# Designing an antibody Fv against a cupin domain protein

The target was a cupin type-2 domain-containing protein from Flavihumibacter.

Target sequence: MLHLNDIPAKEFLPGLFGKMLHGESSTLGVWEIRKGAVIPEHSHVNEQITYITEGELQMTIGGKTTVFGPGNVQVIPPNVPHSGLALTDCRVIDSWTPVREAYR

Starting antibody Fv, with heavy chain (HC) and light chain (LC) each numbered sequentially as shown: VH: QVQLEQSGAEVKKPGSSVKVSCKASGPGSKGDVLSWVRQAPGQGLEWMGRIFLSVDIANYAQKFQGRVTFTADKSTATSYMELRSLKSEDTAVYYCARLINDLLIVAMDVWGLGTTVTVSS VL: DIVMTQSPLSLPVIPGEPASISCRSSQSLVLGNGESLLDWYLQKPGQSPQLLIYLGSKLASGVPDRFSGSGSGTDFTLTISRVEAEDVGVYYCLQANHTPPFTFGGGTKLEIK

Computed backbone of the complex, before any changes:
């Protein structure tokens, strides 16, 4: 059993801090995102499920822009481009299937 | 193994348009991101833009904005690059390349053989 | 647009000797993790470009380990520890800082003396 406090955070991009837990088939990521941080448009083969627990995150998914707040959940299908802009400080939980090898 | 097949050489007159195709084959090719890159004779490489095949969304370098259109046929994993209002300086080899476009890695790891487009009167 | 400046423009070498090629970016390419979004490509005579190095220092699949990349932020170097005849061609750096356009350096022609 692990506690999030025992997982060191990494700064992936300016203002994007993540803790990653990798299983055999999936990855869980816990993000702390500073207001104003930009998550550039990218895509990957992993199906992603995004859950916003705090703050407001503007996301563009497949060319459609929406503001996500606490309690919002979204499936991002494989290979669909997505980007983000943190309108406030945010907390976000992502899952990826298969394992997000790029974040190991 | 991903492979990119490009359409054949074209000879065009100034003022006309050209449409070059690039078909990706191999596992997962329908989800690929493709870049278009050109190289004029004796010159360096010039990035033109990219297209996300899965959703037919493209981004263009500013120099080409308004003159170029990328499209995708998702069912065949094929991209088309159309360049309009051709000038003699558009004479070049046009490459497509598979673009890894992920958050922490951006690279063109597989390249087509190129399509020579010659613009002459 | 981010301007990429390569030097030298031409690099004649003797087989077996080392070679270095420089690339400078007009803006920092660093990620939050300290790596940089900088690629190196080789175009051999009559061929399409091929990826050599990504993230400033990581070797692409199948690339011999005599190739290495170093540098960070704005200043980057491609090093060949011992040049072989098959290494001739034009070397390009590319900045791929997520926001288009991506831009190439002007190229460095490596040739055998």
């Amino acid at each position: 059993m692990l506690h999030l406090n025992d997982i060191p955070a990494k700064e992936f991009l300016p203002g994007l801090f993540g803790k990653m837990l990798h299983g055999e088939s999936s990855t869980l990521g816990v993000w702390e995102i500073r207001k104003g941080a930009v998550i550039p448009e990218h895509s990957h083969v992993n199906e992603q499920i995004t859950y916003i627990t705090e703050g407001e995150l503007q996301m563009t998914i497949g060319g459609k822009t929406t503001v996500f707040g606490p309690g919002n959940v979204q499936v991002i299908p494989p290979n669909v481009p997505h980007s983000g802009l943190a309108l406030t400080d945010c907390r976000v939980i992502d899952s990826w299937t298969p394992v997000r090898e790029a974040y190991r | 193994q991903v492979q990119l097949e490009q359409s054949g050489a074209e000879v065009k007159k100034p003022g006309s348009s050209v449409k070059v195709s690039c078909k990706a084959s191999g596992p997962g090719s329908k989800g690929d991101v493709l870049s278009w890159v050109r190289q004029a004779p004796g010159q360096g490489l010039e990035w033109m833009g990219r297209i996300f095949l899965s959703v037919d969304i493209a981004n263009y370098a500013q120099k080409f904005q308004g003159r170029v259109t990328f499209t995708a046929d998702k069912s065949t994993a094929t991209s088309y690059m159309e360049l309009r209002s051709l000038k003699s300086e558009d004479t070049a080899v046009y490459y497509c390349a598979r673009l890894i476009n992920d958050l922490l890695i951006v690279a063109m790891d597989v390249w087509g053989l190129g399509t020579t487009v010659t613009v002459s009167s | 647009d981010i301007v990429m400046t390569q030097s030298p423009l031409s690099l004649p070498v003797i087989p077996g000797e080392p070679a270095s090629i420089s690339c400078r970016s007009s803006q920092s390419l660093v990620l939050g993790n300290g790596e940089s979004l900088l690629d190196w490509y080789l175009q051999k005579p009559g061929q399409s470009p091929q990826l050599l190095i990504y993230l400033g220092s990581k070797l692409a699949s199948g690339v011999p380990d005599r190739f290495s990349g170093s540098g960070s932020g704005t200043d980057f170097t491609l090093t060949i520890s011992r040049v072989e005849a098959e290494d001739v061609g034009v070397y390009y750096c590319l900045q791929a800082n997520h926001t288009p356009p991506f831009t190439f350096g002007g190229g460095t022609k490596l040739e055998i003396k």

Every structure and every binding outcome below was computed, not measured, so each should be read as a prediction.

## 1. Leucine in place of HC Ala107

When leucine in place of HC Ala107 was introduced into the binder, binding to the target was predicted to improve, and the substitution was carried forward. The residue sat in CDR-H3, but neither the old alanine nor the new leucine held a steady contact with the target. The contacts therefore did not explain the gain. Leucine is the larger and more hydrophobic side chain, so an indirect effect within the binder was possible, though not shown.

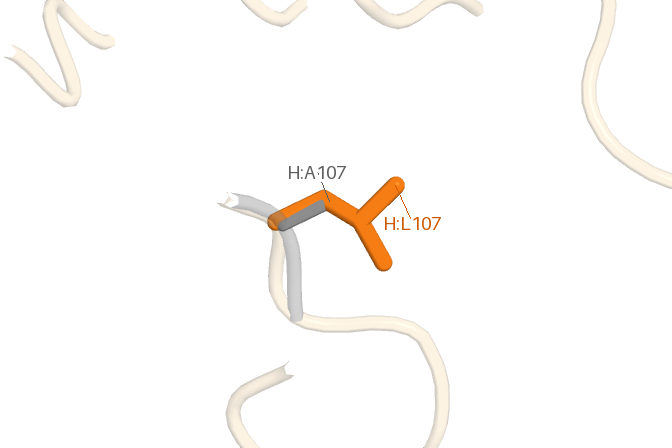
Close-up of leucine in place of HC Ala107, with the old side chain in gray and the new one in orange; target residues would be blue, but none lies close enough to be drawn. The close-ups each come from a single predicted structure, whose polar contacts are dashed; the text goes by what most predictions agree on, which may be fewer bonds.

## 2. Leucine in place of HC Phe52, leucine in place of HC Asn59, serine in place of HC Asp102

Together, these three substitutions likely disfavored complex formation, by a large predicted margin, and the running best stayed as it was. In CDR-H2, Phe52 had lain against the target's Glu41, Ser43 and Pro81, while Asn59 only grazed Glu41. In CDR-H3, Asp102 had formed a salt bridge with the target's Arg100. The variant gave no reliable modelled placement, so its new contacts could not be read. Serine carries no charge and could not have kept the salt bridge, which may have contributed, but the three changes were not separated.

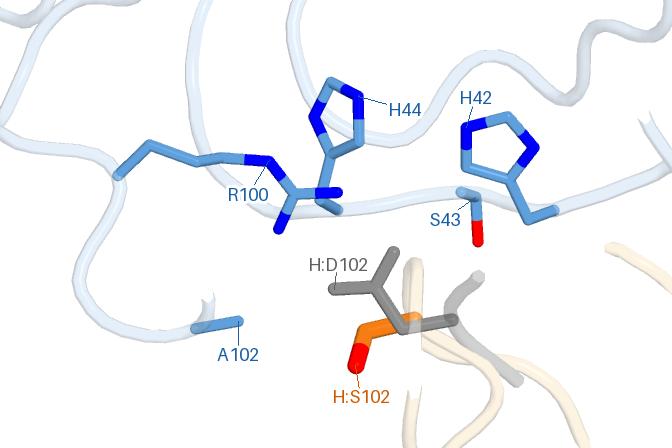
Close-up of serine in place of HC Asp102, laid onto the earlier design's pose, with the target's His42, Ser43, His44, Arg100 and Ala102.

## 3. Serine in place of HC Gly31, glutamine in place of HC Val33, glycine in place of HC Asp102

With these three substitutions applied, binding to the target was presumably much reduced, and none was kept. Gly31 and Val33, both in CDR-H1, had made only slight contact with the target's Asn79 and Ser43 respectively. Asp102 had again supplied the salt bridge to the target's Arg100. No trustworthy pose emerged for the variant. Glycine has no side chain with which to answer the arginine's charge, a plausible part of the loss, although the CDR-H1 changes could also have mattered.

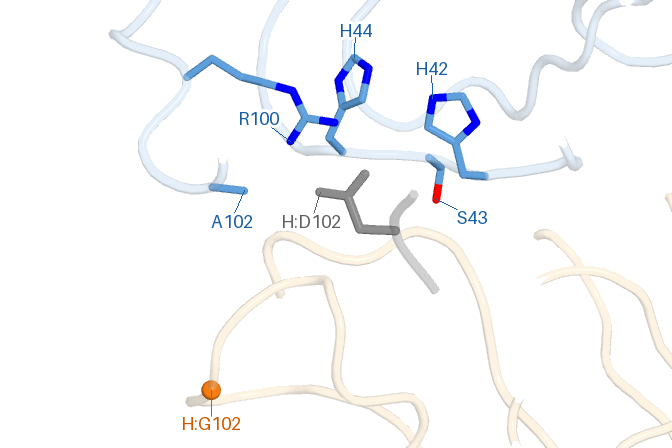
Close-up of glycine in place of HC Asp102, laid onto the earlier design's pose, with the target's His42, Ser43, His44, Arg100 and Ala102.

## 4. Alanine in place of HC Ser54

Alanine in place of HC Ser54 had, as modelled, about no effect on binding, and the running best was retained. In CDR-H2, the serine side chain had made a hydrogen bond to the backbone of the target's Asn79. Alanine cannot make that bond, but it rested against the same asparagine. The inference was that this packing roughly made up for the lost polar contact.

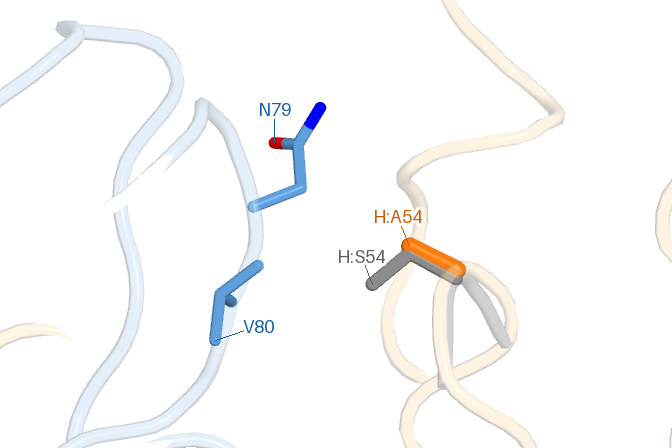
Close-up of alanine in place of HC Ser54, with the target's Asn79 and Val80.

## 5. Tyrosine in place of HC Phe52, leucine in place of HC Ile57, arginine in place of HC Leu104

Given these three substitutions, the variant was expected to fall short of the running best in binding the target, and it was set aside. Tyr52 kept the contacts of Phe52 with the target's Glu41, Ser43 and Pro81 and added a hydrogen bond to Glu41. Leu57 exchanged packing on Gly62 for faint contacts with Glu41, Gly63 and Pro81. In CDR-H3, Leu104 had packed on Phe12 and Tyr103, whereas Arg104 came near the target's Lys10. Elsewhere, HC Leu103 gained contact with Pro40, and LC Gly32 lost its backbone hydrogen bond with Phe12. Two positive charges close together were a likely liability, but the design did not isolate them.

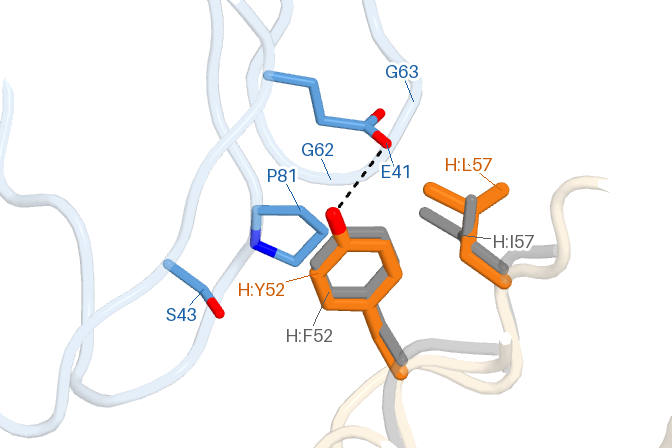
Close-up of tyrosine in place of HC Phe52 and leucine in place of HC Ile57, with the target's Glu41, Ser43, Gly62, Gly63 and Pro81.

## 6. Glycine in place of HC Asp32, proline in place of HC Val33, isoleucine in place of LC Gly32

A quick pass on this trio suggested that it helped binding, as predicted, and all three substitutions were carried forward. In CDR-H1, Gly32 lightly touched the target's Asn79, where Asp32 had made no steady contact, and Pro33 grazed Ser43 just as Val33 had. In CDR-L1, LC Gly32 had shared a backbone hydrogen bond with Phe12; LC Ile32 instead packed on Glu11, Leu13 and Pro14.

Other contacts shifted too. The backbone of HC Lys30 gained a hydrogen bond to Asn79, HC Val55 reached Gly62, and HC Leu104 exchanged Tyr103 for Leu13. HC Asn101 lost its side-chain hydrogen bond to the backbone of Glu41. The new hydrophobic contact from isoleucine was a reasonable partial explanation, but credit could not be divided among the three.

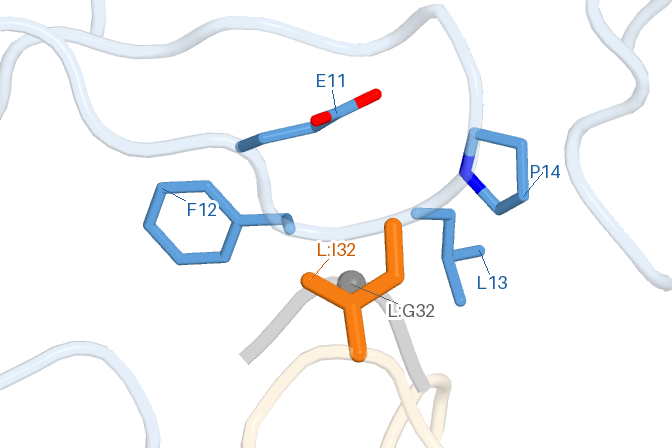
Close-up of isoleucine in place of LC Gly32, with the target's Glu11, Phe12, Leu13 and Pro14.

## 7. Histidine in place of HC Leu103

When histidine in place of HC Leu103 was introduced, binding to the target was predicted to weaken greatly, so leucine stayed. This CDR-H3 residue had packed on the target's Leu13 and His42. With histidine, the model found no dependable arrangement of the complex. Histidine is more polar than leucine and probably suited the contact with Leu13 less well.

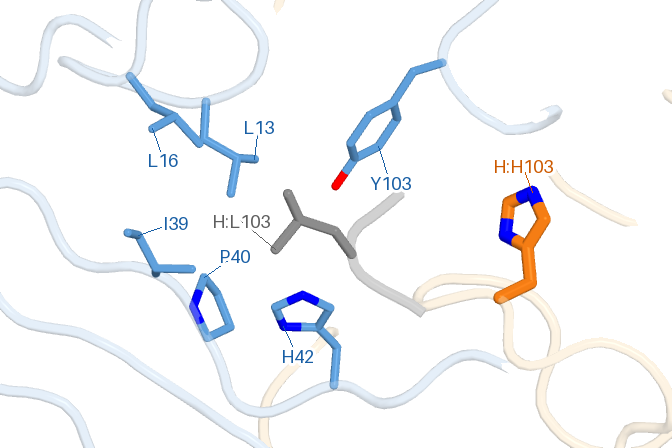
Close-up of histidine in place of HC Leu103, laid onto the earlier design's pose, with the target's Leu13, Leu16, Ile39, Pro40, His42 and Tyr103.

## 8. Threonine in place of HC Gly31, alanine in place of HC Ser54, arginine in place of LC Leu59

These three substitutions likely left complex formation about unaffected, by prediction, and the running best did not change. Thr31 brushed the target's Asn79 much as Gly31 had. Ala54 gave up the serine's hydrogen bond to the backbone of Asn79 but packed on both Asn79 and Val80. In CDR-L2, neither LC Leu59 nor its arginine replacement held a steady target contact. The HC Lys30 backbone hydrogen bond to Asn79 also disappeared, with no evident net cost. Small gains and losses may have balanced.

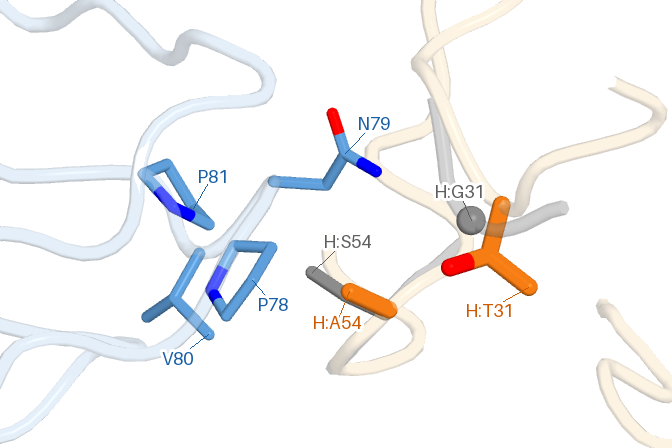
Close-up of alanine in place of HC Ser54 and threonine in place of HC Gly31, with the target's Pro78, Asn79, Val80 and Pro81.

## 9. Tyrosine in place of HC Phe52, glutamic acid in place of HC Asp102, isoleucine in place of LC Leu31

With this trio applied, binding to the target was presumably reduced by a large amount, and the running best stood. Tyr52 retained the packing of Phe52 and added a hydrogen bond to the target's Glu41. Glu102 kept the salt bridge with Arg100, added a backbone hydrogen bond to it and packed on His44. In CDR-L1, LC Ile31 lightly touched Leu13, as LC Leu31 had, and also Pro14. HC Asn101 regained its hydrogen bond to the backbone of Glu41, and HC Leu103 reached Ile39 and Pro40. The contacts did not explain the loss: a richer list did not bring a better predicted result.

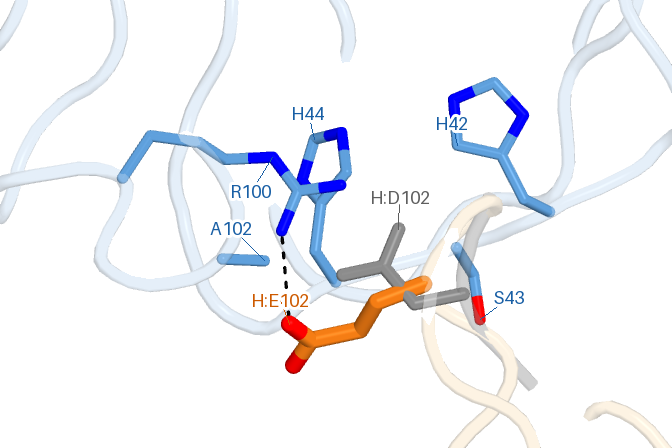
Close-up of glutamic acid in place of HC Asp102, with the target's His42, Ser43, His44, Arg100 and Ala102.

## 10. Aspartic acid in place of HC Asn101

Aspartic acid in place of HC Asn101 markedly weakened predicted binding, and asparagine was kept. This CDR-H3 residue paired with the target's Ser43 backbone to backbone, and that bond survived. HC Leu103 even gained Ile39 and Pro40, while HC Leu104 exchanged Leu13 for Tyr103. The contact list alone did not account for the drop. One possible reason was the new negative charge in the neighborhood of the target's Glu41.

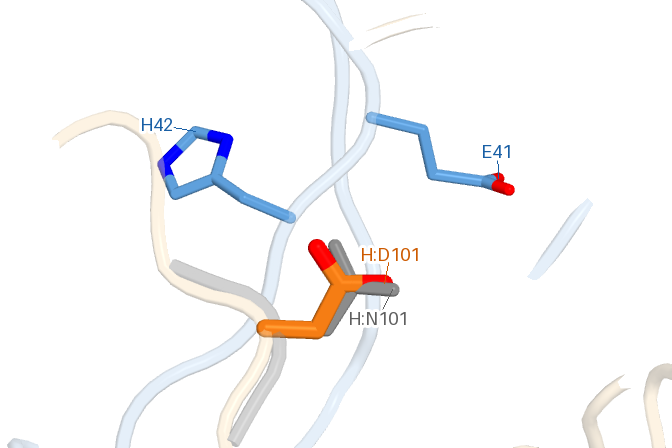
Close-up of aspartic acid in place of HC Asn101, with the target's Glu41 and His42.

## 11. Glutamine in place of HC Asp102

Given glutamine in place of HC Asp102, the variant was expected to fall far short of the running best in binding the target, and aspartic acid remained. Here the position was tested alone. Asp102 had held a salt bridge with the target's Arg100; the glutamine variant had no well-defined predicted pose. Glutamine is polar but neutral, so it could not replace that charge pairing, the likeliest reason for the loss.

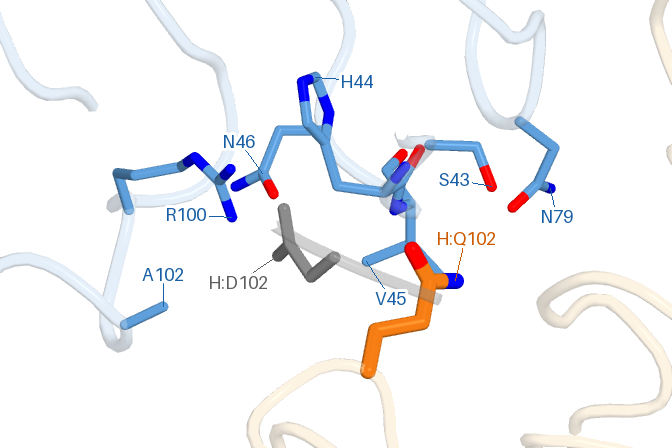
Close-up of glutamine in place of HC Asp102, laid onto the earlier design's pose, with the target's Ser43, His44, Val45, Asn46, Asn79, Arg100 and Ala102.

## 12. Threonine in place of HC Ile57, histidine in place of HC Asn101, arginine in place of HC Asp102

A quick pass on these three substitutions suggested that they hurt binding badly, as modelled, and none was kept. Ile57 had packed on the target's Gly62, Asn101 had made its backbone pairing with Ser43, and Asp102 had bridged to Arg100. No new contacts could be assigned with confidence. Arginine at 102 would have faced the target's arginine with like charge, a probable contributor, though the other two changes clouded the picture.

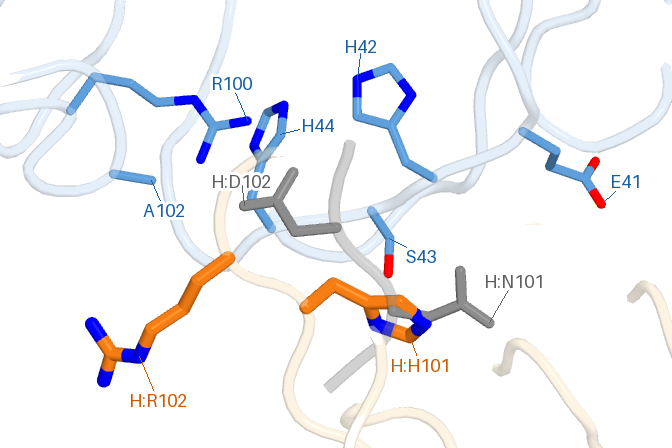
Close-up of histidine in place of HC Asn101 and arginine in place of HC Asp102, laid onto the earlier design's pose, with the target's Glu41, His42, Ser43, His44, Arg100 and Ala102.

## 13. Alanine in place of HC Ser54

When alanine in place of HC Ser54 was introduced into the current running best, binding to the target was predicted to stay about the same, and serine was retained. Serine had both packed on the target's Asn79 and hydrogen-bonded to its backbone. Alanine lost the bond, kept the packing and added contact with Val80. As before the CDR-H1 changes, the exchange of polar for nonpolar contact appeared roughly even.

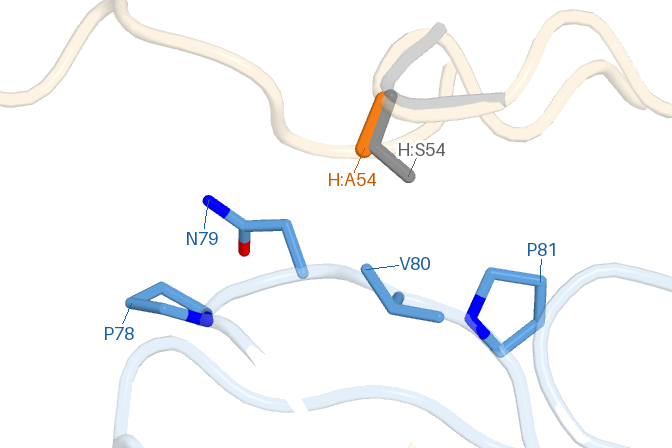
Close-up of alanine in place of HC Ser54, with the target's Pro78, Asn79, Val80 and Pro81.

## 14. Histidine in place of HC Gly32

Histidine in place of HC Gly32 likely left complex formation about unaffected, by prediction, and glycine stayed. In CDR-H1, both residues made only marginal contact with the target's Asn79. The much larger side chain established no firm new contact, which fitted the flat outcome.

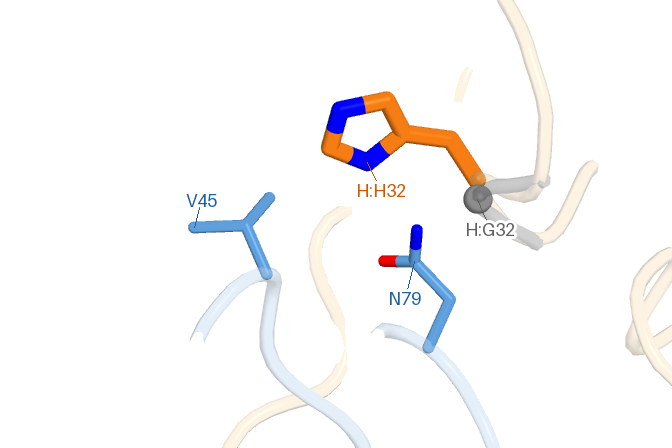
Close-up of histidine in place of HC Gly32, with the target's Val45 and Asn79.

## 15. Alanine in place of HC Leu104

With alanine in place of HC Leu104 applied, binding to the target was presumably reduced by a large amount, and leucine was kept. Leu104, in CDR-H3, had packed on the target's Phe12 and Leu13. The variant's pose was too uncertain to interpret. Alanine is still nonpolar but much smaller, so lost hydrophobic contact was the probable reason.

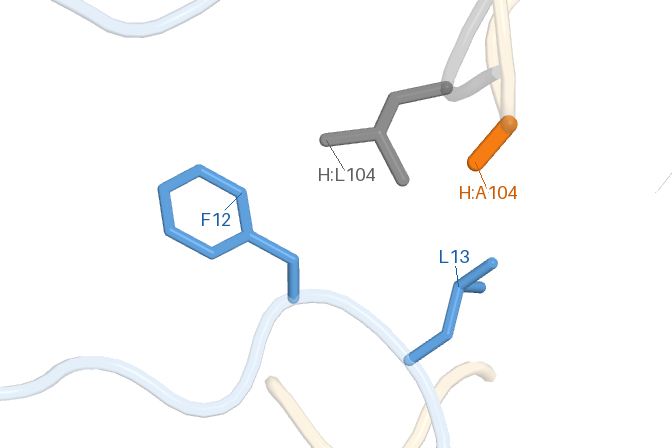
Close-up of alanine in place of HC Leu104, with the target's Phe12 and Leu13.

## 16. Serine in place of HC Leu104

Serine in place of HC Leu104 strongly weakened predicted binding, and the running best was unchanged. The starting contacts were the same, with Phe12 and Leu13 of the target, and again no secure pose was obtained. Serine is both small and polar, a poor expected match for two hydrophobic neighbors.

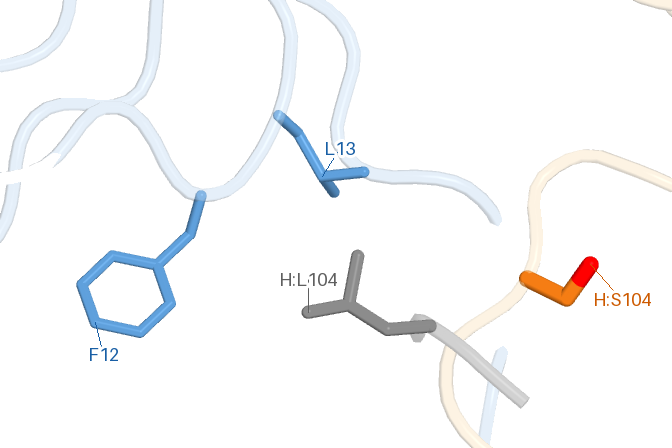
Close-up of serine in place of HC Leu104, with the target's Phe12 and Leu13.

## 17. Serine in place of HC Asn101

Given serine in place of HC Asn101, the variant was expected to fall far short of the running best in binding the target, and asparagine was retained. Asn101 had paired backbone to backbone with the target's Ser43. Serine also has a backbone able to form such a bond, but the modelled complex was not well resolved. The old contact alone did not show why the asparagine side chain mattered.

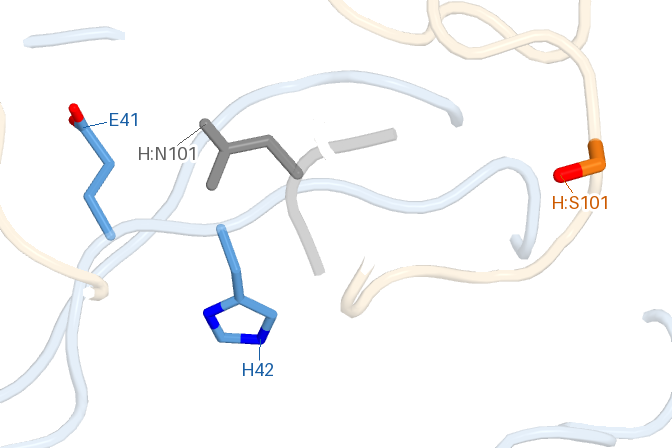
Close-up of serine in place of HC Asn101, laid onto the earlier design's pose, with the target's Glu41 and His42.

## The overall best design

The best design overall was the one reached with design 6, which combined HC Leu107, HC Gly32, HC Pro33 and LC Ile32. It was predicted to bind far better than the starting Fv.

Final binder sequence: VH: QVQLEQSGAEVKKPGSSVKVSCKASGPGSKGGPLSWVRQAPGQGLEWMGRIFLSVDIANYAQKFQGRVTFTADKSTATSYMELRSLKSEDTAVYYCARLINDLLIVLMDVWGLGTTVTVSS VL: DIVMTQSPLSLPVIPGEPASISCRSSQSLVLINGESLLDWYLQKPGQSPQLLIYLGSKLASGVPDRFSGSGSGTDFTLTISRVEAEDVGVYYCLQANHTPPFTFGGGTKLEIK

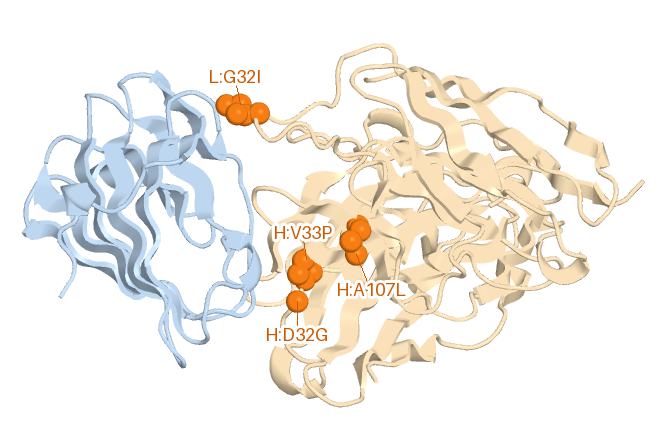
The whole final complex, with the target in pale blue, the binder in pale orange and the side chains that differ from the start as orange spheres.

## What this target wants from a binder

The predictions favored a CDR-H3 with very little freedom. At HC 102 they favored aspartic acid, which answered the target's Arg100; neutral glutamine alone was far worse, and every other replacement fell within a losing group. Even glutamic acid, which kept the salt bridge, came in such a group, so charge alone may not suffice. At HC 101 they favored asparagine, since aspartic acid and serine each failed singly.

At HC 103 and 104 they favored leucine, set against Leu13 with His42 and Phe12 respectively. Polar histidine at 103, and small alanine or serine at 104, were each predicted to cost a great deal.

Elsewhere the evidence was softer. HC Ser54 could become alanine, and HC Gly32 histidine, with little predicted change. HC Leu107 helped on its own for reasons the contacts did not reveal. LC Ile32 offered a hydrophobic surface to Leu13 and Pro14, but its benefit was never separated from that of HC Gly32 and HC Pro33. HC Arg50, paired with the target's Glu41, was never varied, and HC Phe52 and HC Ile57 were changed only within losing groups, so keeping them is the cautious choice.

What to avoid, on these predictions, is losing the negative charge at HC 102, adding one at HC 101, or shrinking the hydrophobic side chain at HC 104. A longer contact list, too, should not be taken as proof of a better binder.